The starting design is a nanobody that is modeled against a STAS domain-containing protein from Winogradskyella, using all three CDR loops and part of its framework.

Target sequence: MAITIEENNGIYEVQGPLTVNTAKNFQSHCELIMNHDKQLTIDVQFLTDIDEDGIKAIHALYTNAIYKDCAFFIEGNRSKKLYEAFPFTVAAA

Starting nanobody: QVQLVESGGGLVQAGDSLRLSCAASGLTGTILQMGWFRQAPGREREFVASILINGRTYYGTDSVKGRFAISRDNAKNTMYLQMNSLKPEDTAVYYCAAFVLSPDDLYSTYWGQGTQVTVSS

Structure prediction before any mutation:
């Protein structure tokens, strides 16, 4: 199963499963964006699934963003699991 | 196992100051980011402030910016929120949270139990 990432006005829409088979490709793609930009915003409303490997990939991105002084935001989240795991990724008002 | 304990909440009058503390115990890793959230009755939890391991700070709204100051003491694994010029609208339960990287490259987010801040007019 494939994961796709589509940029729209600076927001990266993520579609498909974020699981053991897709997590590394997802992470590598997002890290390239962070090397180029000072902000990464992903929209996760179209994720079809997320497992522990997907969570680990997001943790790694979050950690890399902190060290690169890159702002990392997660939008479109309908999951309590993601809110509890990544509370600091909600955009400040 | 990591535990976050908030303290310093209470009942004060508008214009008063309070200092909240969040102490981490059982820590076997590095706190990459810590911060405060608050929730008033019937409202959604809102971001108040956070501080990164490199000392960079973020604040949730302009109404807290300039009145609240976040700091951390890495030697004590403790974070502080200095709240000045308190207003009734600051009344909420204040929760601390911490994003931690363990020596085994495991990531976890921990939450405190909350401390009540009540500001009377």
């Amino acid at each position: 199963m494939a994961i796709t990432i589509e940029e729209n006005n600076g927001i990266y829409e993520v579609q498909g499963p974020l699981t053991v088979n897709t997590a590394k490709n997802f992470q590598s793609h997002c890290e390239l964006i962070m090397n180029h930009d000072k902000q990464l915003t992903i929209d996760v409303q179209f994720l079809t699934d997320i497992d522990e490997d997907g969570i680990k990939a997001i943790h790694a991105l979050y950690t890399n963003a902190i060290y690169k002084d890159c702002a990392f935001f997660i939008e479109g989240n309908r999951s309590k699991k993601l809110y509890e795991a990544f509370p600091f990724t909600v955009a400040a008002a | 196992q990591v535990q976050l304990v908030e303290s310093g909440g209470g009942l004060v009058q508008a214009g008063d100051s309070l200092r909240l503390s969040c102490a981490a115990s059982g820590l076997t890793g590095t706190i990459l980011q810590m911060g405060w959230f608050r929730q008033a009755p019937g409202r959604e939890r809102e971001f108040v402030a956070s501080i990164l391991i490199n000392g960079r700070t973020y604040y949730g709204t302009d109404s807290v910016k300039g009145r609240f100051a976040i700091s951390r003491d890495n030697a004590k694994n403790t974070m502080y929120l200095q709240m000045n010029s308190l207003k009734p609208e600051d009344t909420a339960v204040y929760y601390c949270a911490a994003f931690v990287l363990s020596p085994d490259d495991l990531y976890s987010t921990y939450w405190g139990q909350g401390t009540q801040v009540t500001v009377s007019s």

Residues are numbered sequentially along each chain, without an antibody scheme. Binder Leu32, Leu52, Phe99 and Tyr107 lie along the target helix bearing His59, Tyr62, Thr63 and Ile66, while binder Phe37, Ser50, Thr109 and Trp111 gather around the target loop at Pro87 and Phe88. All structures, and all verdicts on binding, are computed rather than measured. Each candidate is made from the best design so far, called the reference, and compared with it.

## Candidate 1: Q33L

With Q33L, the binder's predicted hold on the target loosens. Binder Gln33 hydrogen-bonds to target Tyr62 and rests against Phe88. Leucine cannot make that bond, a plausible cause, although the candidate has no reliable pose to inspect.

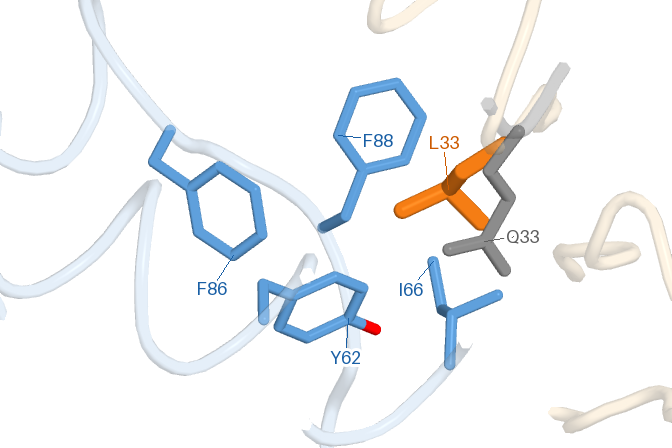
Q33L beside target Tyr62, Ile66 and Phe88, with the old side chain gray, the new one orange and target residues blue. Each close-up shows one of several predicted models, with close polar atoms joined by dashes; the text counts only contacts that most of the models share.

## Candidate 2: Q33E+L52R

Q33E+L52R probably improves binding in the model and becomes the reference. Binder Glu33 keeps the bond to target Tyr62 and the contact with Phe88. Binder Arg52 lies against target Ile66, as leucine does, but its longer, polar side chain also hydrogen-bonds to the backbone of Cys70. Binder Leu32 gains target Tyr67 and binder Asn54 bonds to target Asp69, while binder Phe99 leaves Phe88. Neither edit can be credited alone.

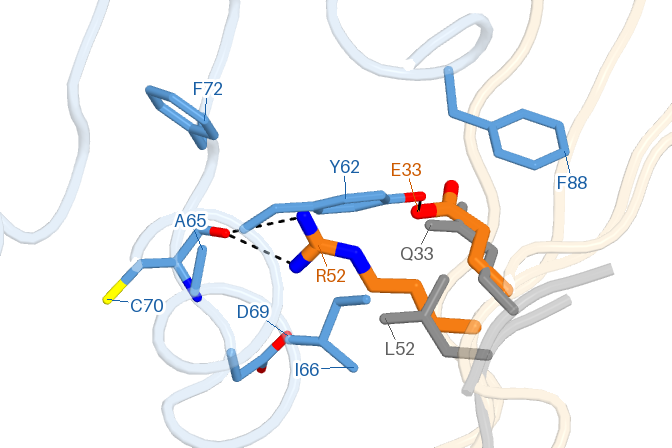
Q33E+L52R with target Tyr62, Ile66, Asp69, Cys70 and Phe88.

## Candidate 3: E33P+Y107F

When E33P+Y107F is modeled, the complex is greatly destabilized. Proline removes the group that bonds to target Tyr62, and phenylalanine removes the hydroxyl from a ring lying against target His59 and Thr63. No dependable pose emerges.

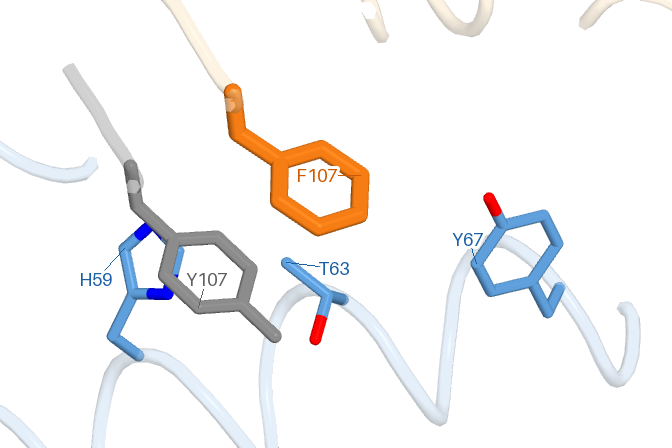
Y107F near target His59, Thr63 and Tyr67.

## Candidate 4: E33V

E33V yields a binder expected to grip the target far less firmly than the reference. Valine still touches target Tyr62 and Phe88 but cannot hydrogen-bond to the tyrosine, which suggests that packing alone is insufficient here. Binder Leu32 also loses target Tyr67, and binder Trp111 its bond to the backbone of target Glu84.

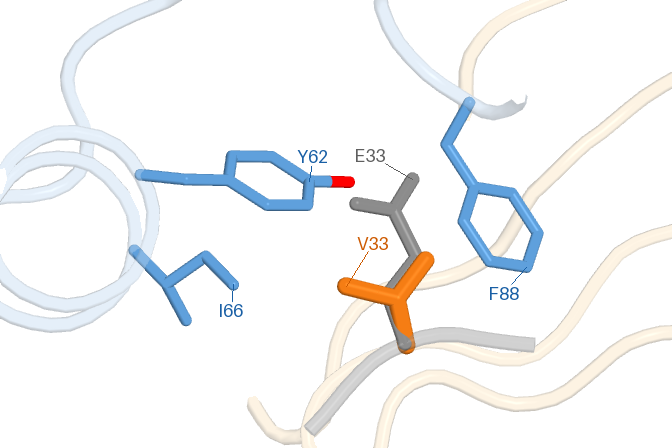
E33V with target Tyr62, Ile66 and Phe88.

## Candidate 5: G35S+S50I

With G35S+S50I, the computed hold loosens sharply. Binder Gly35 only grazes target Phe88, while binder Ser50 sits against it. Both replacements are larger and may crowd the ring, but the pose is too uncertain to confirm this.

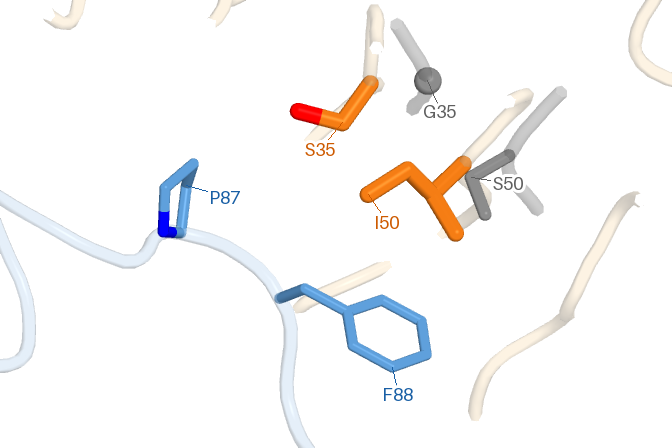
G35S+S50I beside target Pro87 and Phe88.

## Candidate 6: E33R+I53L

E33R+I53L is predicted to impair binding severely. Arginine replaces the acidic partner of target Tyr62 with a long, positive side chain, whereas binder Ile53 hardly reaches target Ile66. The first edit is therefore the likelier cause, though the new contacts cannot be assigned reliably.

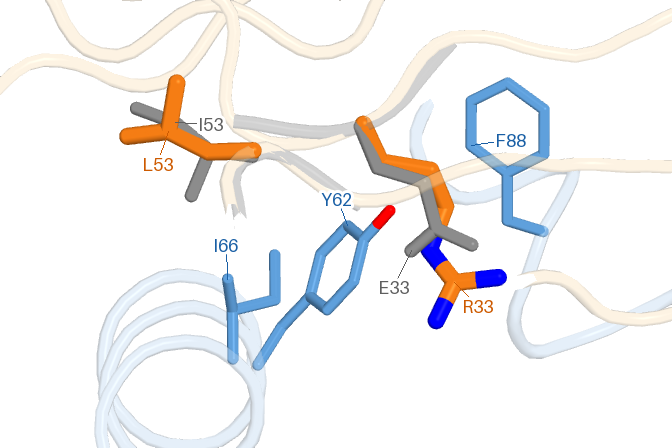
E33R+I53L laid onto the earlier design's pose, with target Tyr62, Ile66 and Phe88.

## Candidate 7: E33R+G35K

Modeling E33R+G35K gives a much less stable complex. The binder adopts a different pose, in which both new side chains touch target Phe73 and form salt bridges with Glu75. These pairings apparently fail to compensate for abandoning the arrangement around target Tyr62 and Phe88.

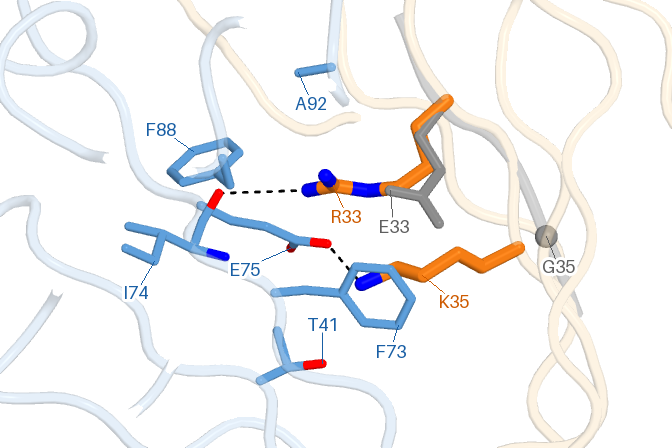
E33R+G35K with the old binder laid onto the new pose, near target Phe73, Ile74 and Glu75.

## Candidate 8: L32P+Y107F

L32P+Y107F yields a binder predicted to grip about as firmly as the reference, and it is not carried forward. Both positions lose target Thr63, but the proline retains target Ile66 and Tyr67, and the phenylalanine retains His59. The Thr63 contacts and the hydroxyl of binder Tyr107 thus seem dispensable.

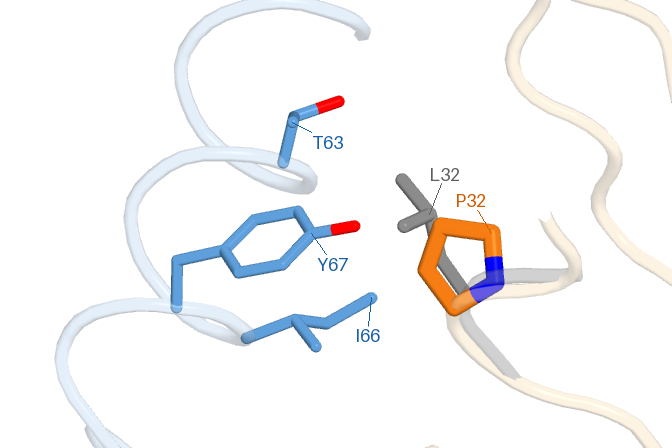
L32P beside target Thr63, Ile66 and Tyr67.

## Candidate 9: L32R

With L32R, the modeled hold becomes much weaker. Of the leucine's target partners, Thr63, Ile66 and Tyr67, arginine keeps only Ile66. Since the proline candidate tolerates losing Thr63, the likelier problem is losing Tyr67 or bringing a charge to this largely nonpolar patch.

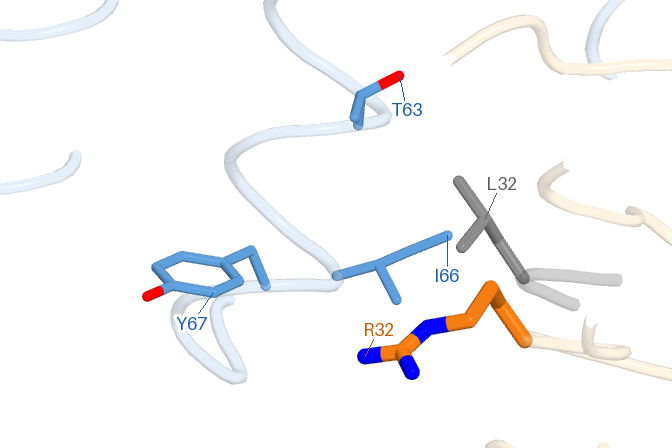
L32R with target Thr63, Ile66 and Tyr67.

## Candidate 10: G35N+R56S

G35N+R56S is expected to impair binding greatly. Serine cannot reproduce the salt bridge between binder Arg56 and target Asp69, and asparagine adds bulk near target Phe88. Either could be responsible, and the model settles on no trustworthy pose.

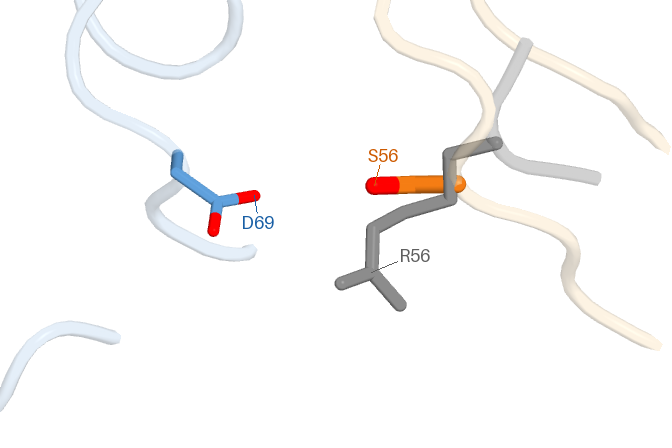
R56S beside target Asp69.

## Candidate 11: E33P

When E33P is modeled alone, the complex is strongly destabilized. Its pose is uncertain, but proline offers target Tyr62 no side-chain hydrogen bond and may distort the binder's backbone. This edit could by itself account for candidate 3.

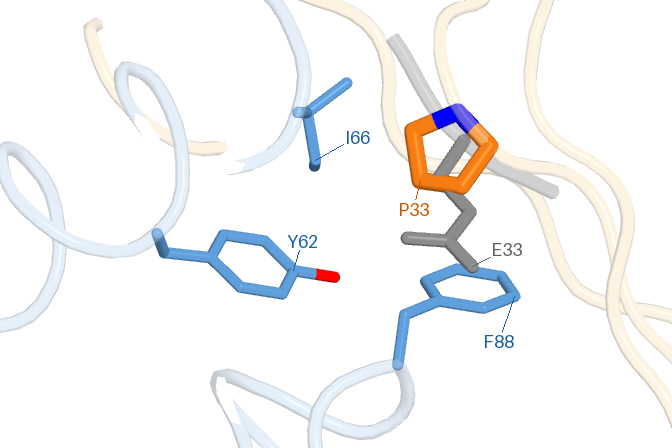
E33P near target Tyr62, Ile66 and Phe88.

## Candidate 12: G35W+R52I

G35W+R52I yields a binder with a weaker predicted grip. The pose changes: the tryptophan meets target Tyr62, Thr63 and Ile66, hydrogen-bonding to Thr63, while the isoleucine lands on Phe88. The arginine's bond to target Cys70 is gone. The tryptophan may be too large for the original arrangement, although its effect is not isolated.

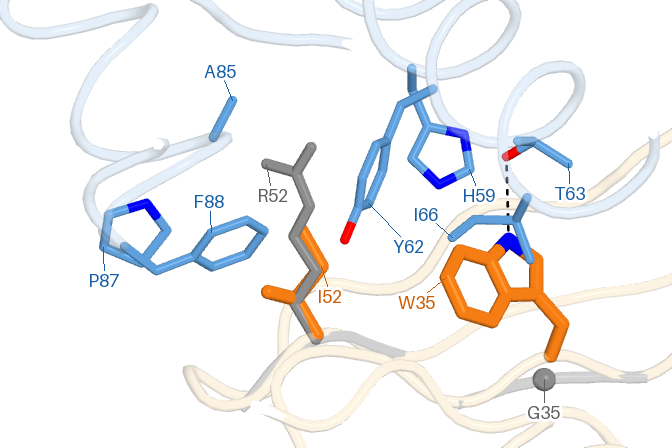
G35W+R52I with the old binder laid onto the new pose, near target Tyr62, Thr63, Ile66 and Phe88.

## Candidate 13: F99S+Y107P

With F99S+Y107P, the predicted hold tightens, and this candidate becomes the reference. Binder Phe99 touches target His59, Tyr62 and Ile66, whereas serine touches Tyr62 and Phe88. The proline keeps target His59 but loses Thr63, and neighboring binder Leu106 gains target Lys56. Binder Leu32 also leaves Thr63, and binder Trp111 loses its bond to the backbone of target Glu84. Exchanging two aromatic residues for smaller ones, one of them rigid, may let CDR3 settle better against the helix.

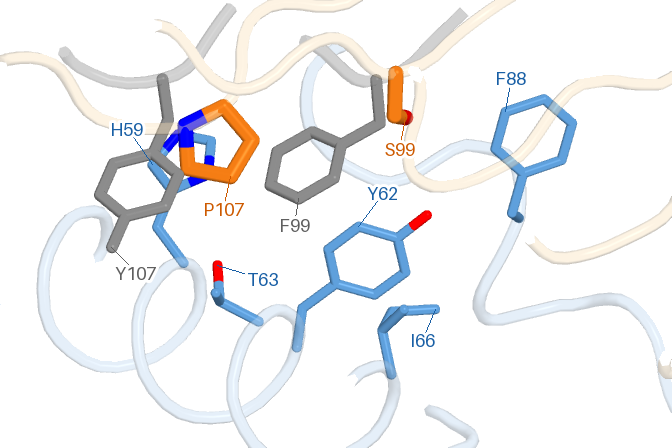
F99S+Y107P with target His59, Tyr62, Thr63, Ile66 and Phe88.

## Candidate 14: R52D+Y58F

R52D+Y58F probably impairs binding, according to the model. Aspartate gives up the arginine's contacts with target Ile66 and Cys70 and places a negative charge near target Asp69, which loses its bond to binder Asn54. The ring at binder position 58 still meets target Phe73, so repulsion and lost contacts at position 52 are the likelier explanation.

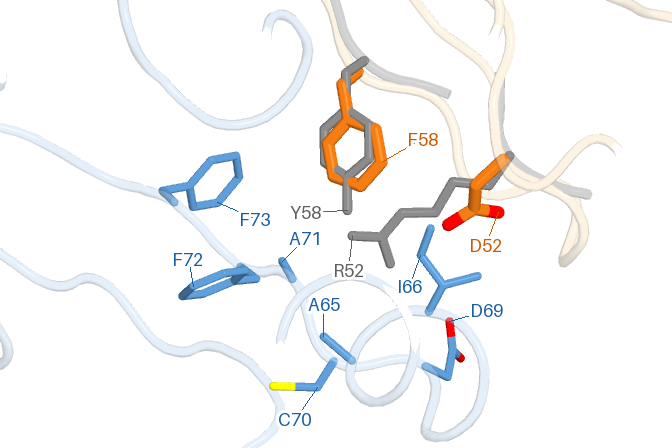
R52D+Y58F beside target Ile66, Asp69, Cys70 and Phe73.

## Candidate 15: I53V+L101F

When I53V+L101F is modeled, the complex is destabilized. Binder position 53 remains marginal, while position 101 trades target Tyr67 for Thr63, and binder Tyr58 loses target Phe73. There are gains too, including a salt bridge from binder Arg52 to target Asp69, so the contacts do not clearly explain the result.

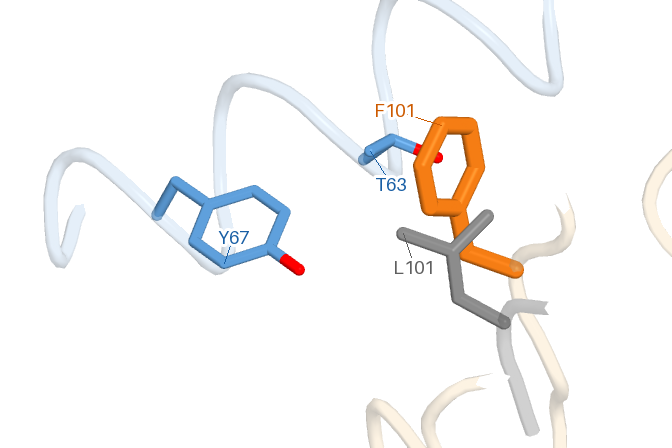
L101F near target Thr63 and Tyr67.

## Candidate 16: T109V

T109V yields a binder computed to grip more firmly, and it becomes the reference. Both side chains rest on target Pro87. Valine has nearly the shape of threonine, with a methyl in place of the hydroxyl, and probably suits the nonpolar proline ring better. Elsewhere, binder Arg56 gains packing against target Asp69 and binder Leu106 against target Glu52, while binder Leu32 leaves target Ile66.

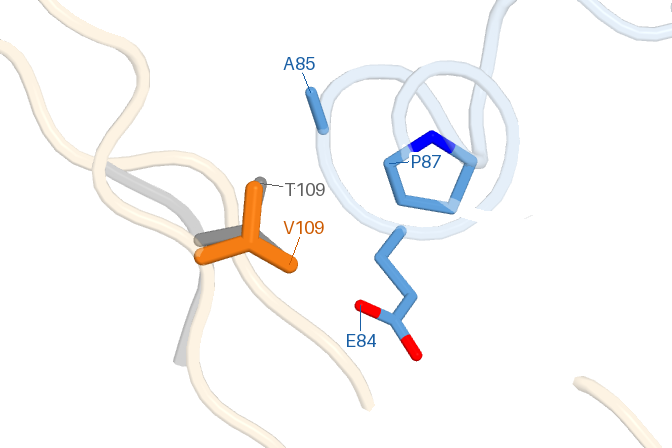
T109V with target Glu84, Ala85 and Pro87.

## Candidate 17: A98K

With A98K, the predicted hold is essentially unchanged, and the reference stays. Alanine and lysine alike only brush target Phe88, suggesting that this side chain contributes little to the interface. Binder Arg56 loses its packing against target Asp69 without evident cost.

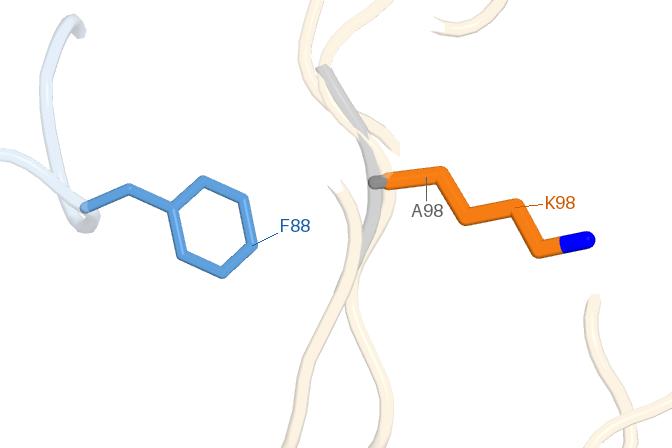
A98K beside target Phe88.

## Candidate 18: S99R+V109I

S99R+V109I is predicted to impair binding severely. Arginine keeps the serine's contacts with target Tyr62 and Phe88 and adds hydrogen bonds to His59 and Thr63, while isoleucine reaches Phe88 as well as Pro87. However, binder Leu106 loses target Glu52 and binder Pro107 loses target Ile55. The larger side chains may displace this stretch of CDR3, at a cost that the added bonds do not repay.

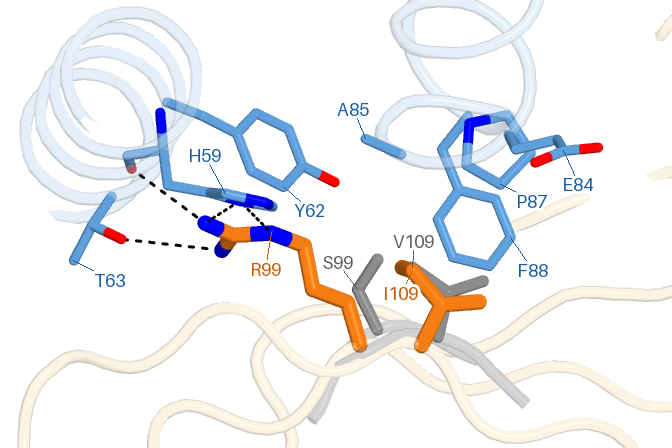
S99R+V109I with target His59, Tyr62, Thr63, Pro87 and Phe88.

## The resulting design

The best design is candidate 16, which carries Q33E+L52R+F99S+Y107P+T109V and is predicted to bind far better than the start.

Final nanobody: QVQLVESGGGLVQAGDSLRLSCAASGLTGTILEMGWFRQAPGREREFVASIRINGRTYYGTDSVKGRFAISRDNAKNTMYLQMNSLKPEDTAVYYCAASVLSPDDLPSVYWGQGTQVTVSS

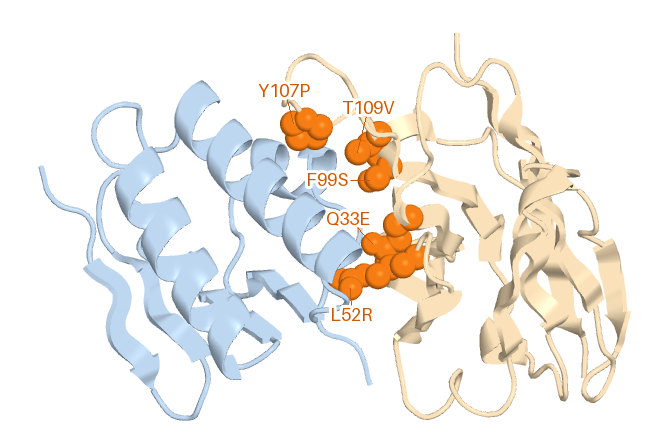
The whole final complex, with the target pale blue, the binder pale orange and the side chains that differ from the start as orange spheres.

The predictions favor a hydrogen-bonding partner for target Tyr62 at binder position 33. Glutamate and glutamine both serve, whereas every candidate with leucine, valine, proline or arginine there fares worse. Around target Pro87 and Phe88, they favor nonpolar cover from binder Phe37, Val109 and Trp111. Small residues at binder positions 35 and 50 also seem preferable, although larger ones appear only alongside other edits.

Near target Asp69 and Cys70, the favored binder offers hydrogen-bond donors and positive charge through Arg52, Asn54 and Arg56, and avoids an acid at position 52. Along the target helix, the predictions favor a nonpolar residue at binder position 32 against target Tyr67, and the compact binder pair Ser99 and Pro107, with Leu106 reaching target Glu52 and Lys56. They disfavor added bulk or charge that gains local contacts while disturbing this overall fit.